# Designing an antibody against an actinomycete thioredoxin family protein

Target, a thioredoxin family protein from Actinomycetes: MTRQRRQIILLTQADCALCDHAKRVLVRVAADHPLAVEEIGLDTPAGRDLAVRHGVLFAPGVLLDGTPFGYGRLSEKKLRKALTRHAPPRTHE

Starting antibody Fv, numbered sequentially along each chain: VH: EVQLVESGGGLVQPGGSLRLSCAASGFTLSDYSMNWVRQAPGKGLEWVANIHRYTNKPYYVDSVRGRFTISRDNAKNSLYLQMNSLRAEDTAVYYCARFYTFTIIPNEEPDAYWGQGTLVTVSS VL: DIQMTQSPSTLSASVGDRVTITCRASQSIRSSLAWYQQKPRKAPKLLIYKASNLQSGVPSRFSGSGSGTEFTLTISSLQPDDFATYYCQQSYSDTSTFGGGTKVEIK

In silico complex, binder last:
Amino acid sequence: MTRQRRQIILLTQADCALCDHAKRVLVRVAADHPLAVEEIGLDTPAGRDLAVRHGVLFAPGVLLDGTPFGYGRLSEKKLRKALTRHAPPRTHE
Amino acid sequence: EVQLVESGGGLVQPGGSLRLSCAASGFTLSDYSMNWVRQAPGKGLEWVANIHRYTNKPYYVDSVRGRFTISRDNAKNSLYLQMNSLRAEDTAVYYCARFYTFTIIPNEEPDAYWGQGTLVTVSS
Amino acid sequence: DIQMTQSPSTLSASVGDRVTITCRASQSIRSSLAWYQQKPRKAPKLLIYKASNLQSGVPSRFSGSGSGTEFTLTISSLQPDDFATYYCQQSYSDTSTFGGGTKVEIK
């Protein structure tokens, strides 16, 4: 049975140690879970809109399958736990 | 097979209006940011407008803001450019395009697709 | 808007020459730079994505380098099929922009 690739949107800014940490976590998790990770800069119009829309207060922001997962320091344990659940239907806005 | 086919170009007088269409096949258009790019005769490429796949908001180059409207019809899998108050400097071949996206994971070869273009001539 | 300054605007070269084209962004675009080749009356063809990655079917004599604000396209040994116009494009921002183009002409 082929598992569905889970979508991550990573909202980032320059000179961001927590963004670098999040990328390392995502690389490790991607070895065990099929992920698609897109990075969007918070200094872009779309990045700002997504941050406001989803309540991301500071970098990095993480959206999982179109819904807010968290912001700030990304927890690998929390992410792996969320990925063992069925993906919710994507929210279209 | 992914295809983008533009239509609706033609000759129009200054101050006139024209509606360009782009029919997409081989992919769901609403899953991607979609763009209009133009090229005046003998000139370079100029990005005109896009509609963003995650925000669903339009963005425009300054020279067309307030005159052009990008939109899409998901049921018809089509992209549109409504062009009003046309000027001679709007004369160009207009392309519909899906650009590659910036990704971290997976490091897959992205796809970028362009139509063959439709000519808009704004002349008295 | 992010401005893309491409140089040179025109380049005369012979078959076998090494060709270098540069592109500068007015602010960091990280690695979100593409290179396109365009021939007369044709749509642009993607050569390089993410600054340095070669698209399938593009000959290995093409290479890209750079990040941040400074980027280079290199053709290691120019071939007859390579006489064309080349554009850089940033797609970091939603208001994507192109460089002014470089026409590579036979010397």

All structures and binding effects here are model predictions, and experiments might show otherwise.

## CDR-H2, CDR-L3 and the tip of CDR-H3

What does VH Y54N + VH Y59F + VL Y92A + VL D94R do? VH Y54 hydrogen-bonds to target Q7 and E38 and rests against I9, I40 and L50. The other three cover target D43 to A46.

Prediction: A large loss. The variant has no reliable placement on the target, so contacts cannot identify a cause.

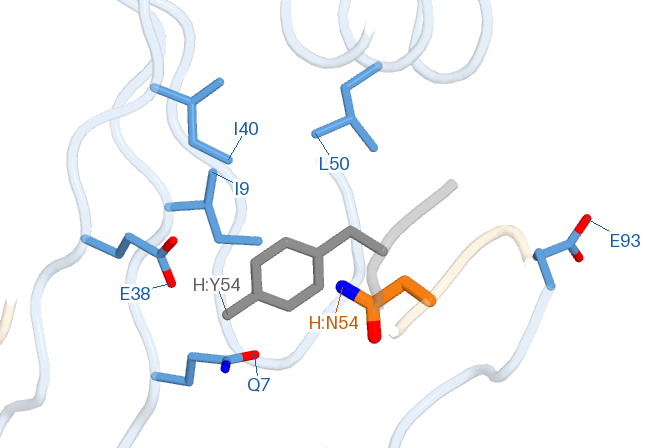
VH Y54N, overlaid on the earlier design's pose, with the old side chain gray, the new one orange and target residues including Q7, I9, E38, I40 and L50 blue. These views use one predicted model apiece and draw its polar contacts as dashes; only those that persist from model to model count as bonds in the text.

Does VH P106T matter, given that the proline leans on target R5 and A36?

Prediction: Binding is about the same, and the start remains the running best. Threonine only grazes target R5, suggesting that the proline's contacts contribute little.

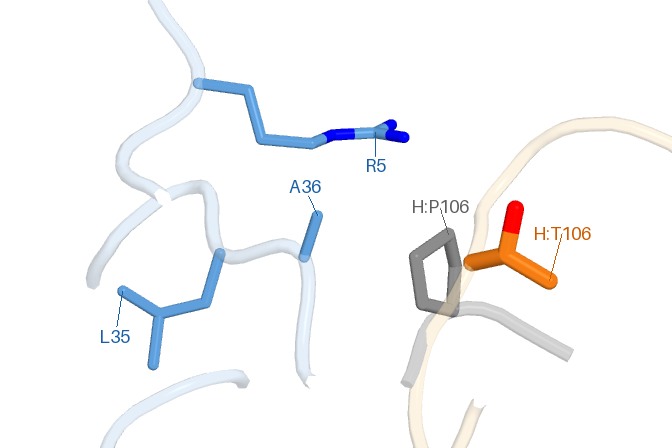
VH P106T beside target R5, L35 and A36.

How does VH Y54M + VH N56K + VL Y92K + VL D94V fare? VH N56 has no stable partner, while VL Y92 hydrogen-bonds to target D43 and VL D94 to the backbone of target A46.

Prediction: Binding is much weaker. Methionine keeps target I9 and L50, and VL K92 pairs with target D43, but VL V94 loses contact. VH I105 also loses a backbone hydrogen bond, so the damage may be spread out.

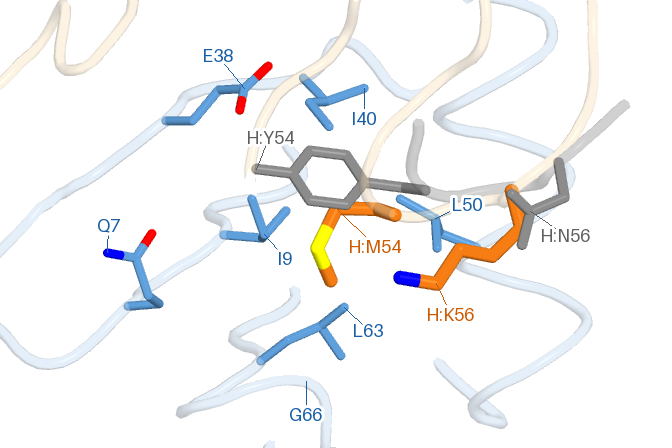
VH Y54M + VH N56K near target I9, E38, I40 and L50.

What about VH Y54R + VH I104F + VH E108D + VL Y92I? Besides the two tyrosines, this replaces VH I104, which bonds backbone to backbone with target V37, and VH E108, which pairs with target R5.

Prediction: It ranks far lower. Arginine forms a salt bridge with target E38, and phenylalanine touches more residues. However, the bonds to target V37, R5 and D43 disappear, perhaps outweighing those additions.

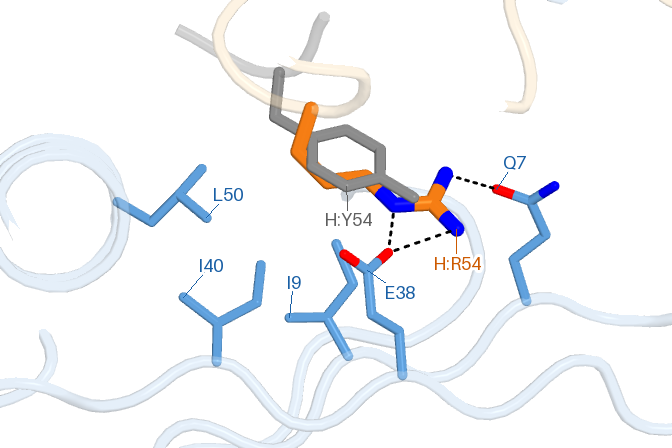
VH Y54R among target Q7, I9, E38, I40 and L50.

What follows from VH I105E, where isoleucine nestles against target L26, V27, A30 and V37?

Prediction: The change is expected to hurt. Glutamate makes only glancing contacts, and the backbone bond to target V37 is gone. A charged group probably suits this hydrophobic patch poorly.

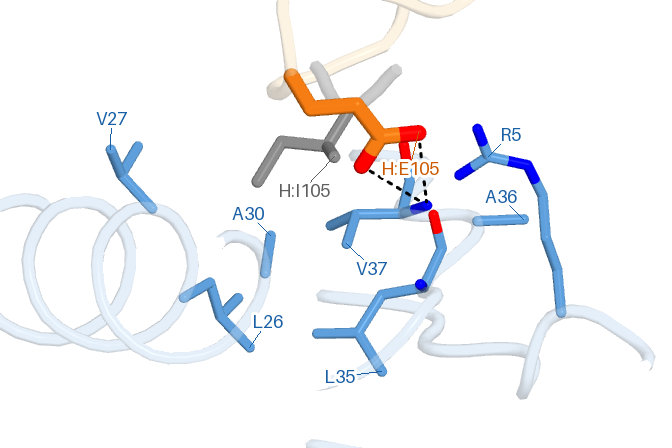
VH I105E with target L26, V27, A30 and V37.

## Around the target's V37 to I40 strand

How does VH L29V + VH H52N + VH F102M + VL S93T compare? VH L29 makes no lasting contact, VH H52 meets target A46, VH F102 lies on target E39, and VL S93 brushes target T44 and P45.

Prediction: A gain, and this becomes the running best. VL T93 settles against target T44, while VH N52 and VH M102 touch only lightly. Threonine's extra methyl may improve the fit, but no change is tested alone.

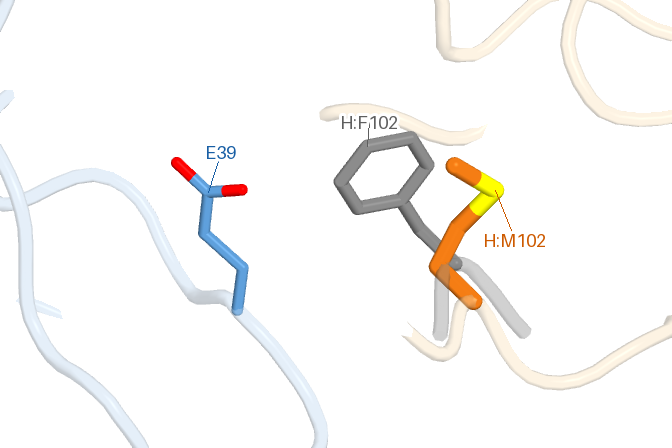
VH F102M beside target E39.

Now what does VH R53T + VH Y54T + VH K57R + VH I104T do? VH R53 and VH K57 form salt bridges with target E38 and D49. VH Y54 lies on target I9 and L50, and VH I104 on target K23, L26 and V37.

Prediction: Binding weakens sharply. VH T54 and VH R57 keep most of the old contacts, but VH T53 loses its salt bridge and VH T104 scarcely reaches target V37. Losing both holds on the strand may explain the drop.

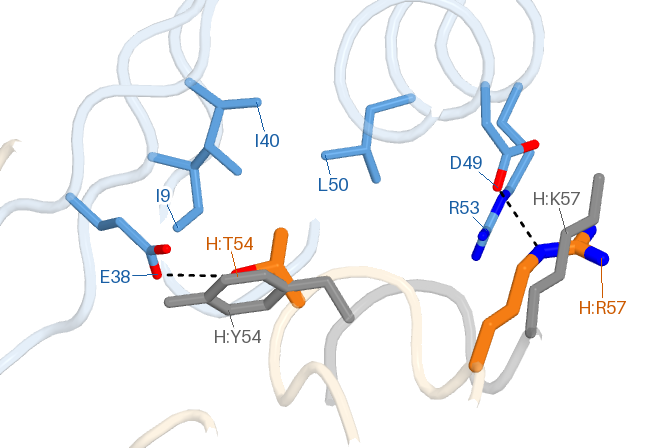
VH Y54T + VH K57R with target I9, E38, I40, D49, L50 and R53.

Does VH P110A register, when the proline has no steady contact with the target?

Prediction: The rank is essentially unchanged, and the running best stays. Alanine makes no contact either, and the loop apparently tolerates the added freedom.

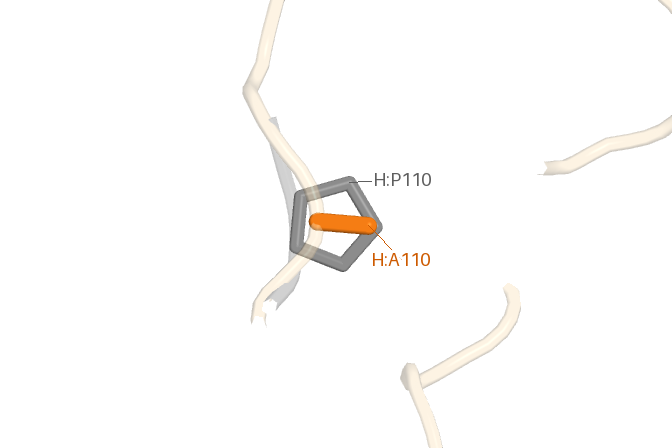
VH P110A, with no target residue near enough to draw.

Where does VH Y54R + VH T103S + VL Y92L + VL D94S land? VH Y54 bonds to target E38 and VL Y92 to target D43, while VH T103 and VL D94 just skim target V37 and A46, respectively.

Prediction: Far below the running best, with no dependable pose. Like the earlier large losses involving VL Y92, it alters too much at once to assign blame.

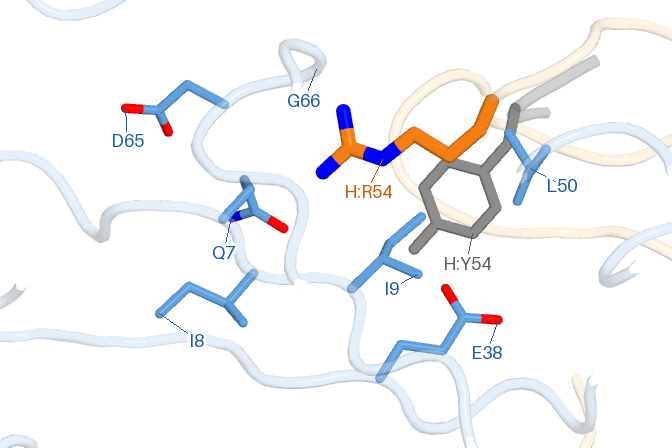
VH Y54R near target Q7, I9, E38 and L50.

## CDR-L3

What comes of VL S91Y, which replaces a serine with no regular target partner?

Prediction: Binding is stronger, making this the running best. Tyrosine has no steady target contact either. Elsewhere, VH M102 closes onto target E39 and VH N107 onto target A36, although the salt bridge to target R5 lapses. The ring may act indirectly by supporting CDR-H3.

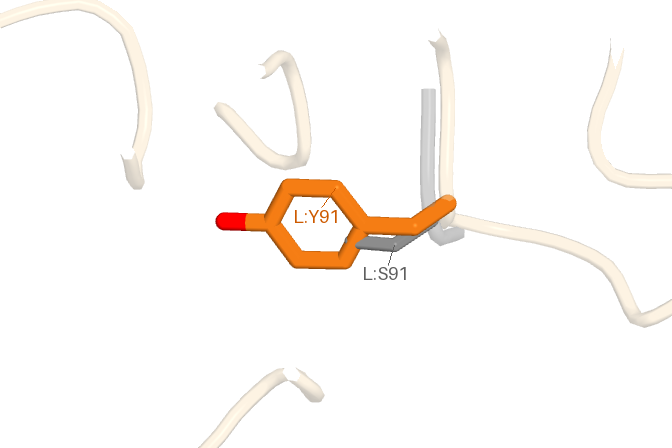
VL S91Y, with no target residue within drawing range.

And VL D94V alone, now that the aspartate only grazes target A46?

Prediction: It is expected to hurt badly. Valine grazes the same residue, but contacts fade between VH T55 and target L50, VH Y59 and target P45, and VL Y92 and target G41. Aspartate may help position the neighboring loops, something its slight direct contact would not reveal.

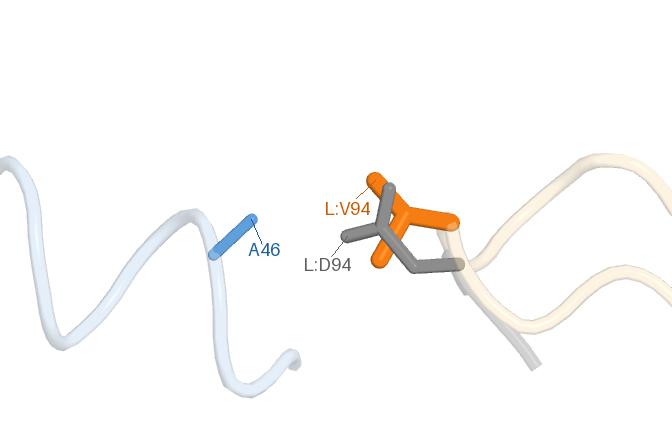
VL D94V next to target A46.

What happens with VL Y92S? The tyrosine lies across target G41, D43 and T44 and hydrogen-bonds to D43.

Prediction: A large loss, with no trustworthy pose. Serine retains a hydroxyl but lacks the ring and its reach. Since the variants carrying alanine, lysine, isoleucine or leucine here also lose, this site probably needs both broad packing and a well-placed hydrogen bond.

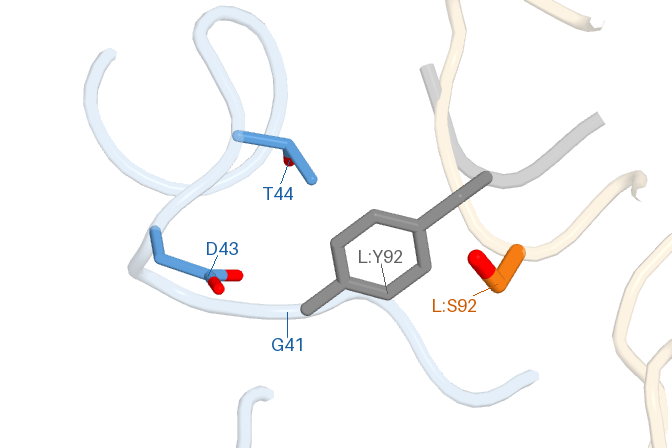
VL Y92S with target G41, D43 and T44.

## The heavy-chain loops and their VL neighbors

How does VH Y54L + VH Y100P + VL T95S + VL S96G do? Only VH Y54 steadily touches the target, at I9, E38, I40 and L50.

Prediction: It ranks higher and is carried forward as the running best. Leucine keeps target I9 and L50 without the hydrogen bond to E38, and the other three remain out of contact. VH T55 gains a backbone hydrogen bond with target R53, and VH P106 reaches target V27, while VH I105 loses its backbone bond. Loop reshaping may contribute, so leucine cannot take the credit alone. Still, tyrosine is evidently dispensable in this setting.

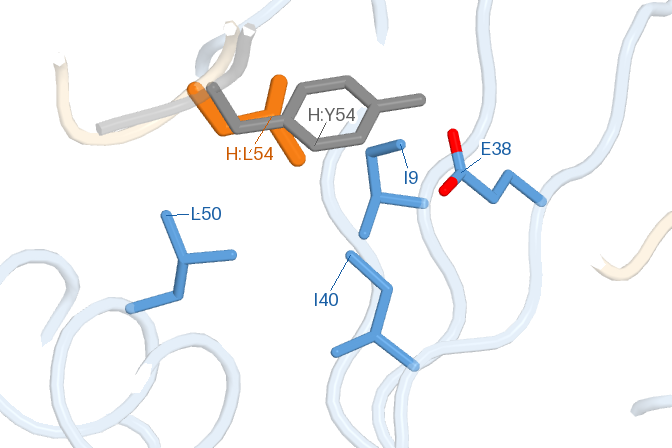
VH Y54L with target I9, E38, I40 and L50.

What of VH L54Y + VH T101Y + VH E108S + VL D94M? In that order, the old residues meet target I9 and L50, lie on E38, pair with R5 again, and brush A46.

Prediction: Binding is far weaker. Both tyrosines keep the existing packing and methionine rests on target A46, but serine drops the salt bridge and VH T55 loses its hold on target D49 and R53. Replacing VL D94 is a plausible culprit, given the result with valine alone.

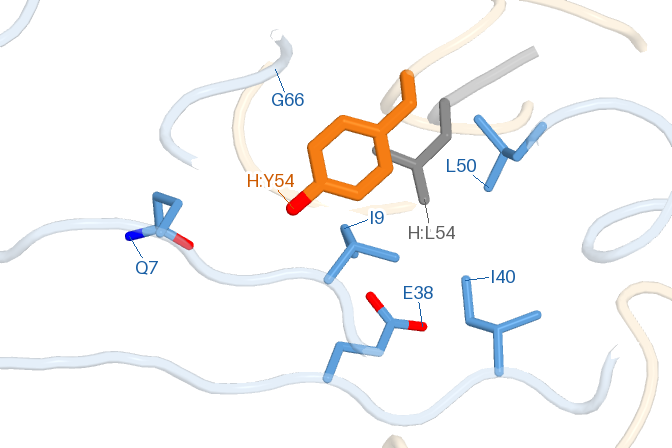
VH L54Y among target Q7, I9, E38, I40 and L50.

How does VH R53K + VH Y59M + VH E108W + VL Y92K rank? The old residues engage target E38, P45, R5 and the G41 to T44 stretch, respectively.

Prediction: Lower than the running best. The lysines form salt bridges with target E38 and D43, and tryptophan lies against target R5, but methionine leaves target P45. Charge pairing may not repay the packing lost with the two tyrosines.

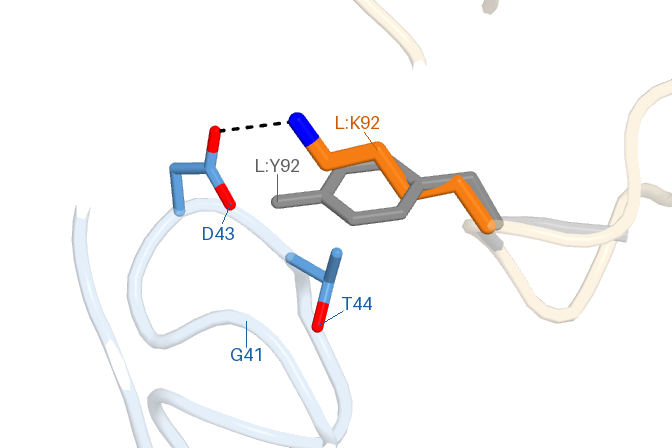
VL Y92K beside target G41, D43 and T44.

Does VH I104V make a difference? Isoleucine contacts target L10, K23, V37 and E39, with a backbone bond to V37.

Prediction: No appreciable change, so the running best stands. Valine keeps target K23, V37 and the backbone bond, while VH I105 picks up target V27. That bond may matter more than extra bulk, since the losing phenylalanine and threonine variants both lack it.

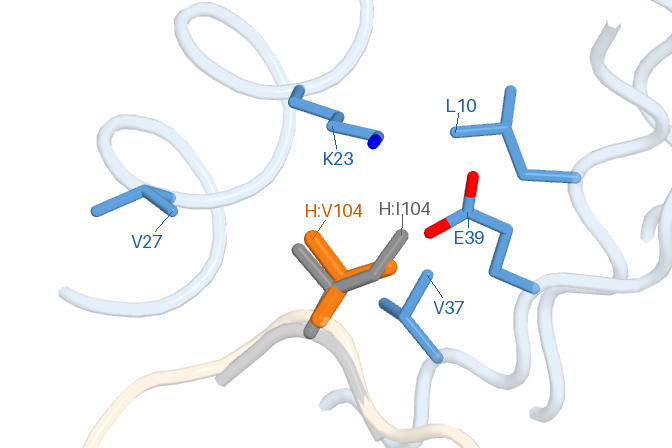
VH I104V with target L10, K23, V27, V37 and E39.

## The interface as a whole

The overall best comes from the round that introduces VH Y54L, and its predicted binding is much stronger than the start's. It carries VH L29V + H52N + Y54L + Y100P + F102M and VL S91Y + S93T + T95S + S96G.

Its sequence: VH: EVQLVESGGGLVQPGGSLRLSCAASGFTVSDYSMNWVRQAPGKGLEWVANINRLTNKPYYVDSVRGRFTISRDNAKNSLYLQMNSLRAEDTAVYYCARFPTMTIIPNEEPDAYWGQGTLVTVSS VL: DIQMTQSPSTLSASVGDRVTITCRASQSIRSSLAWYQQKPRKAPKLLIYKASNLQSGVPSRFSGSGSGTEFTLTISSLQPDDFATYYCQQYYTDSGTFGGGTKVEIK

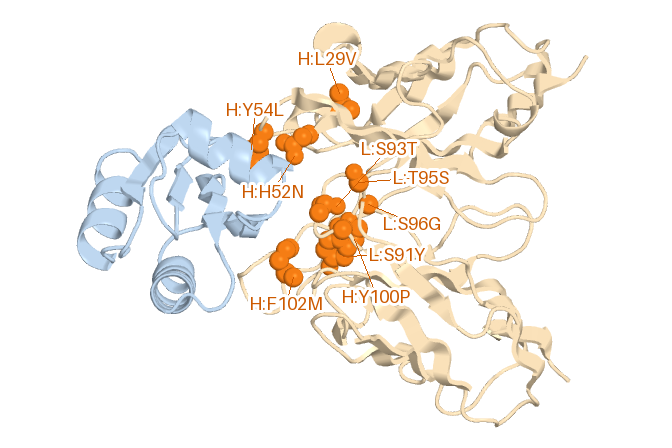
The complete final complex, with the target pale blue, the binder pale orange and side chains that differ from the start as orange spheres.

The predictions favor a CDR-H3 that lies along the target's strand, with backbone bonds from VH M102 to target E39 and from VH 104 to target V37. They favor isoleucine or valine at VH 104, and a hydrophobic side chain at VH 105 facing target A30 and V37.

In VL, the clearest predicted preferences are Y92 over target G41, D43 and T44, and D94 and Y91, which both seem to act indirectly.

With less isolated evidence, the best model places leucine at VH 54 on target I9 and L50, VH T55 against target D49, L50 and R53, and VH Y59 on target P45. It also pairs VH R53, VH K57, VH E108 and VL R30 with target E38, D49, R5 and E39, respectively.

The predictions argue against putting an acidic residue at VH 105, removing the ring at VL 92, or replacing VL D94 just because it makes so little direct contact.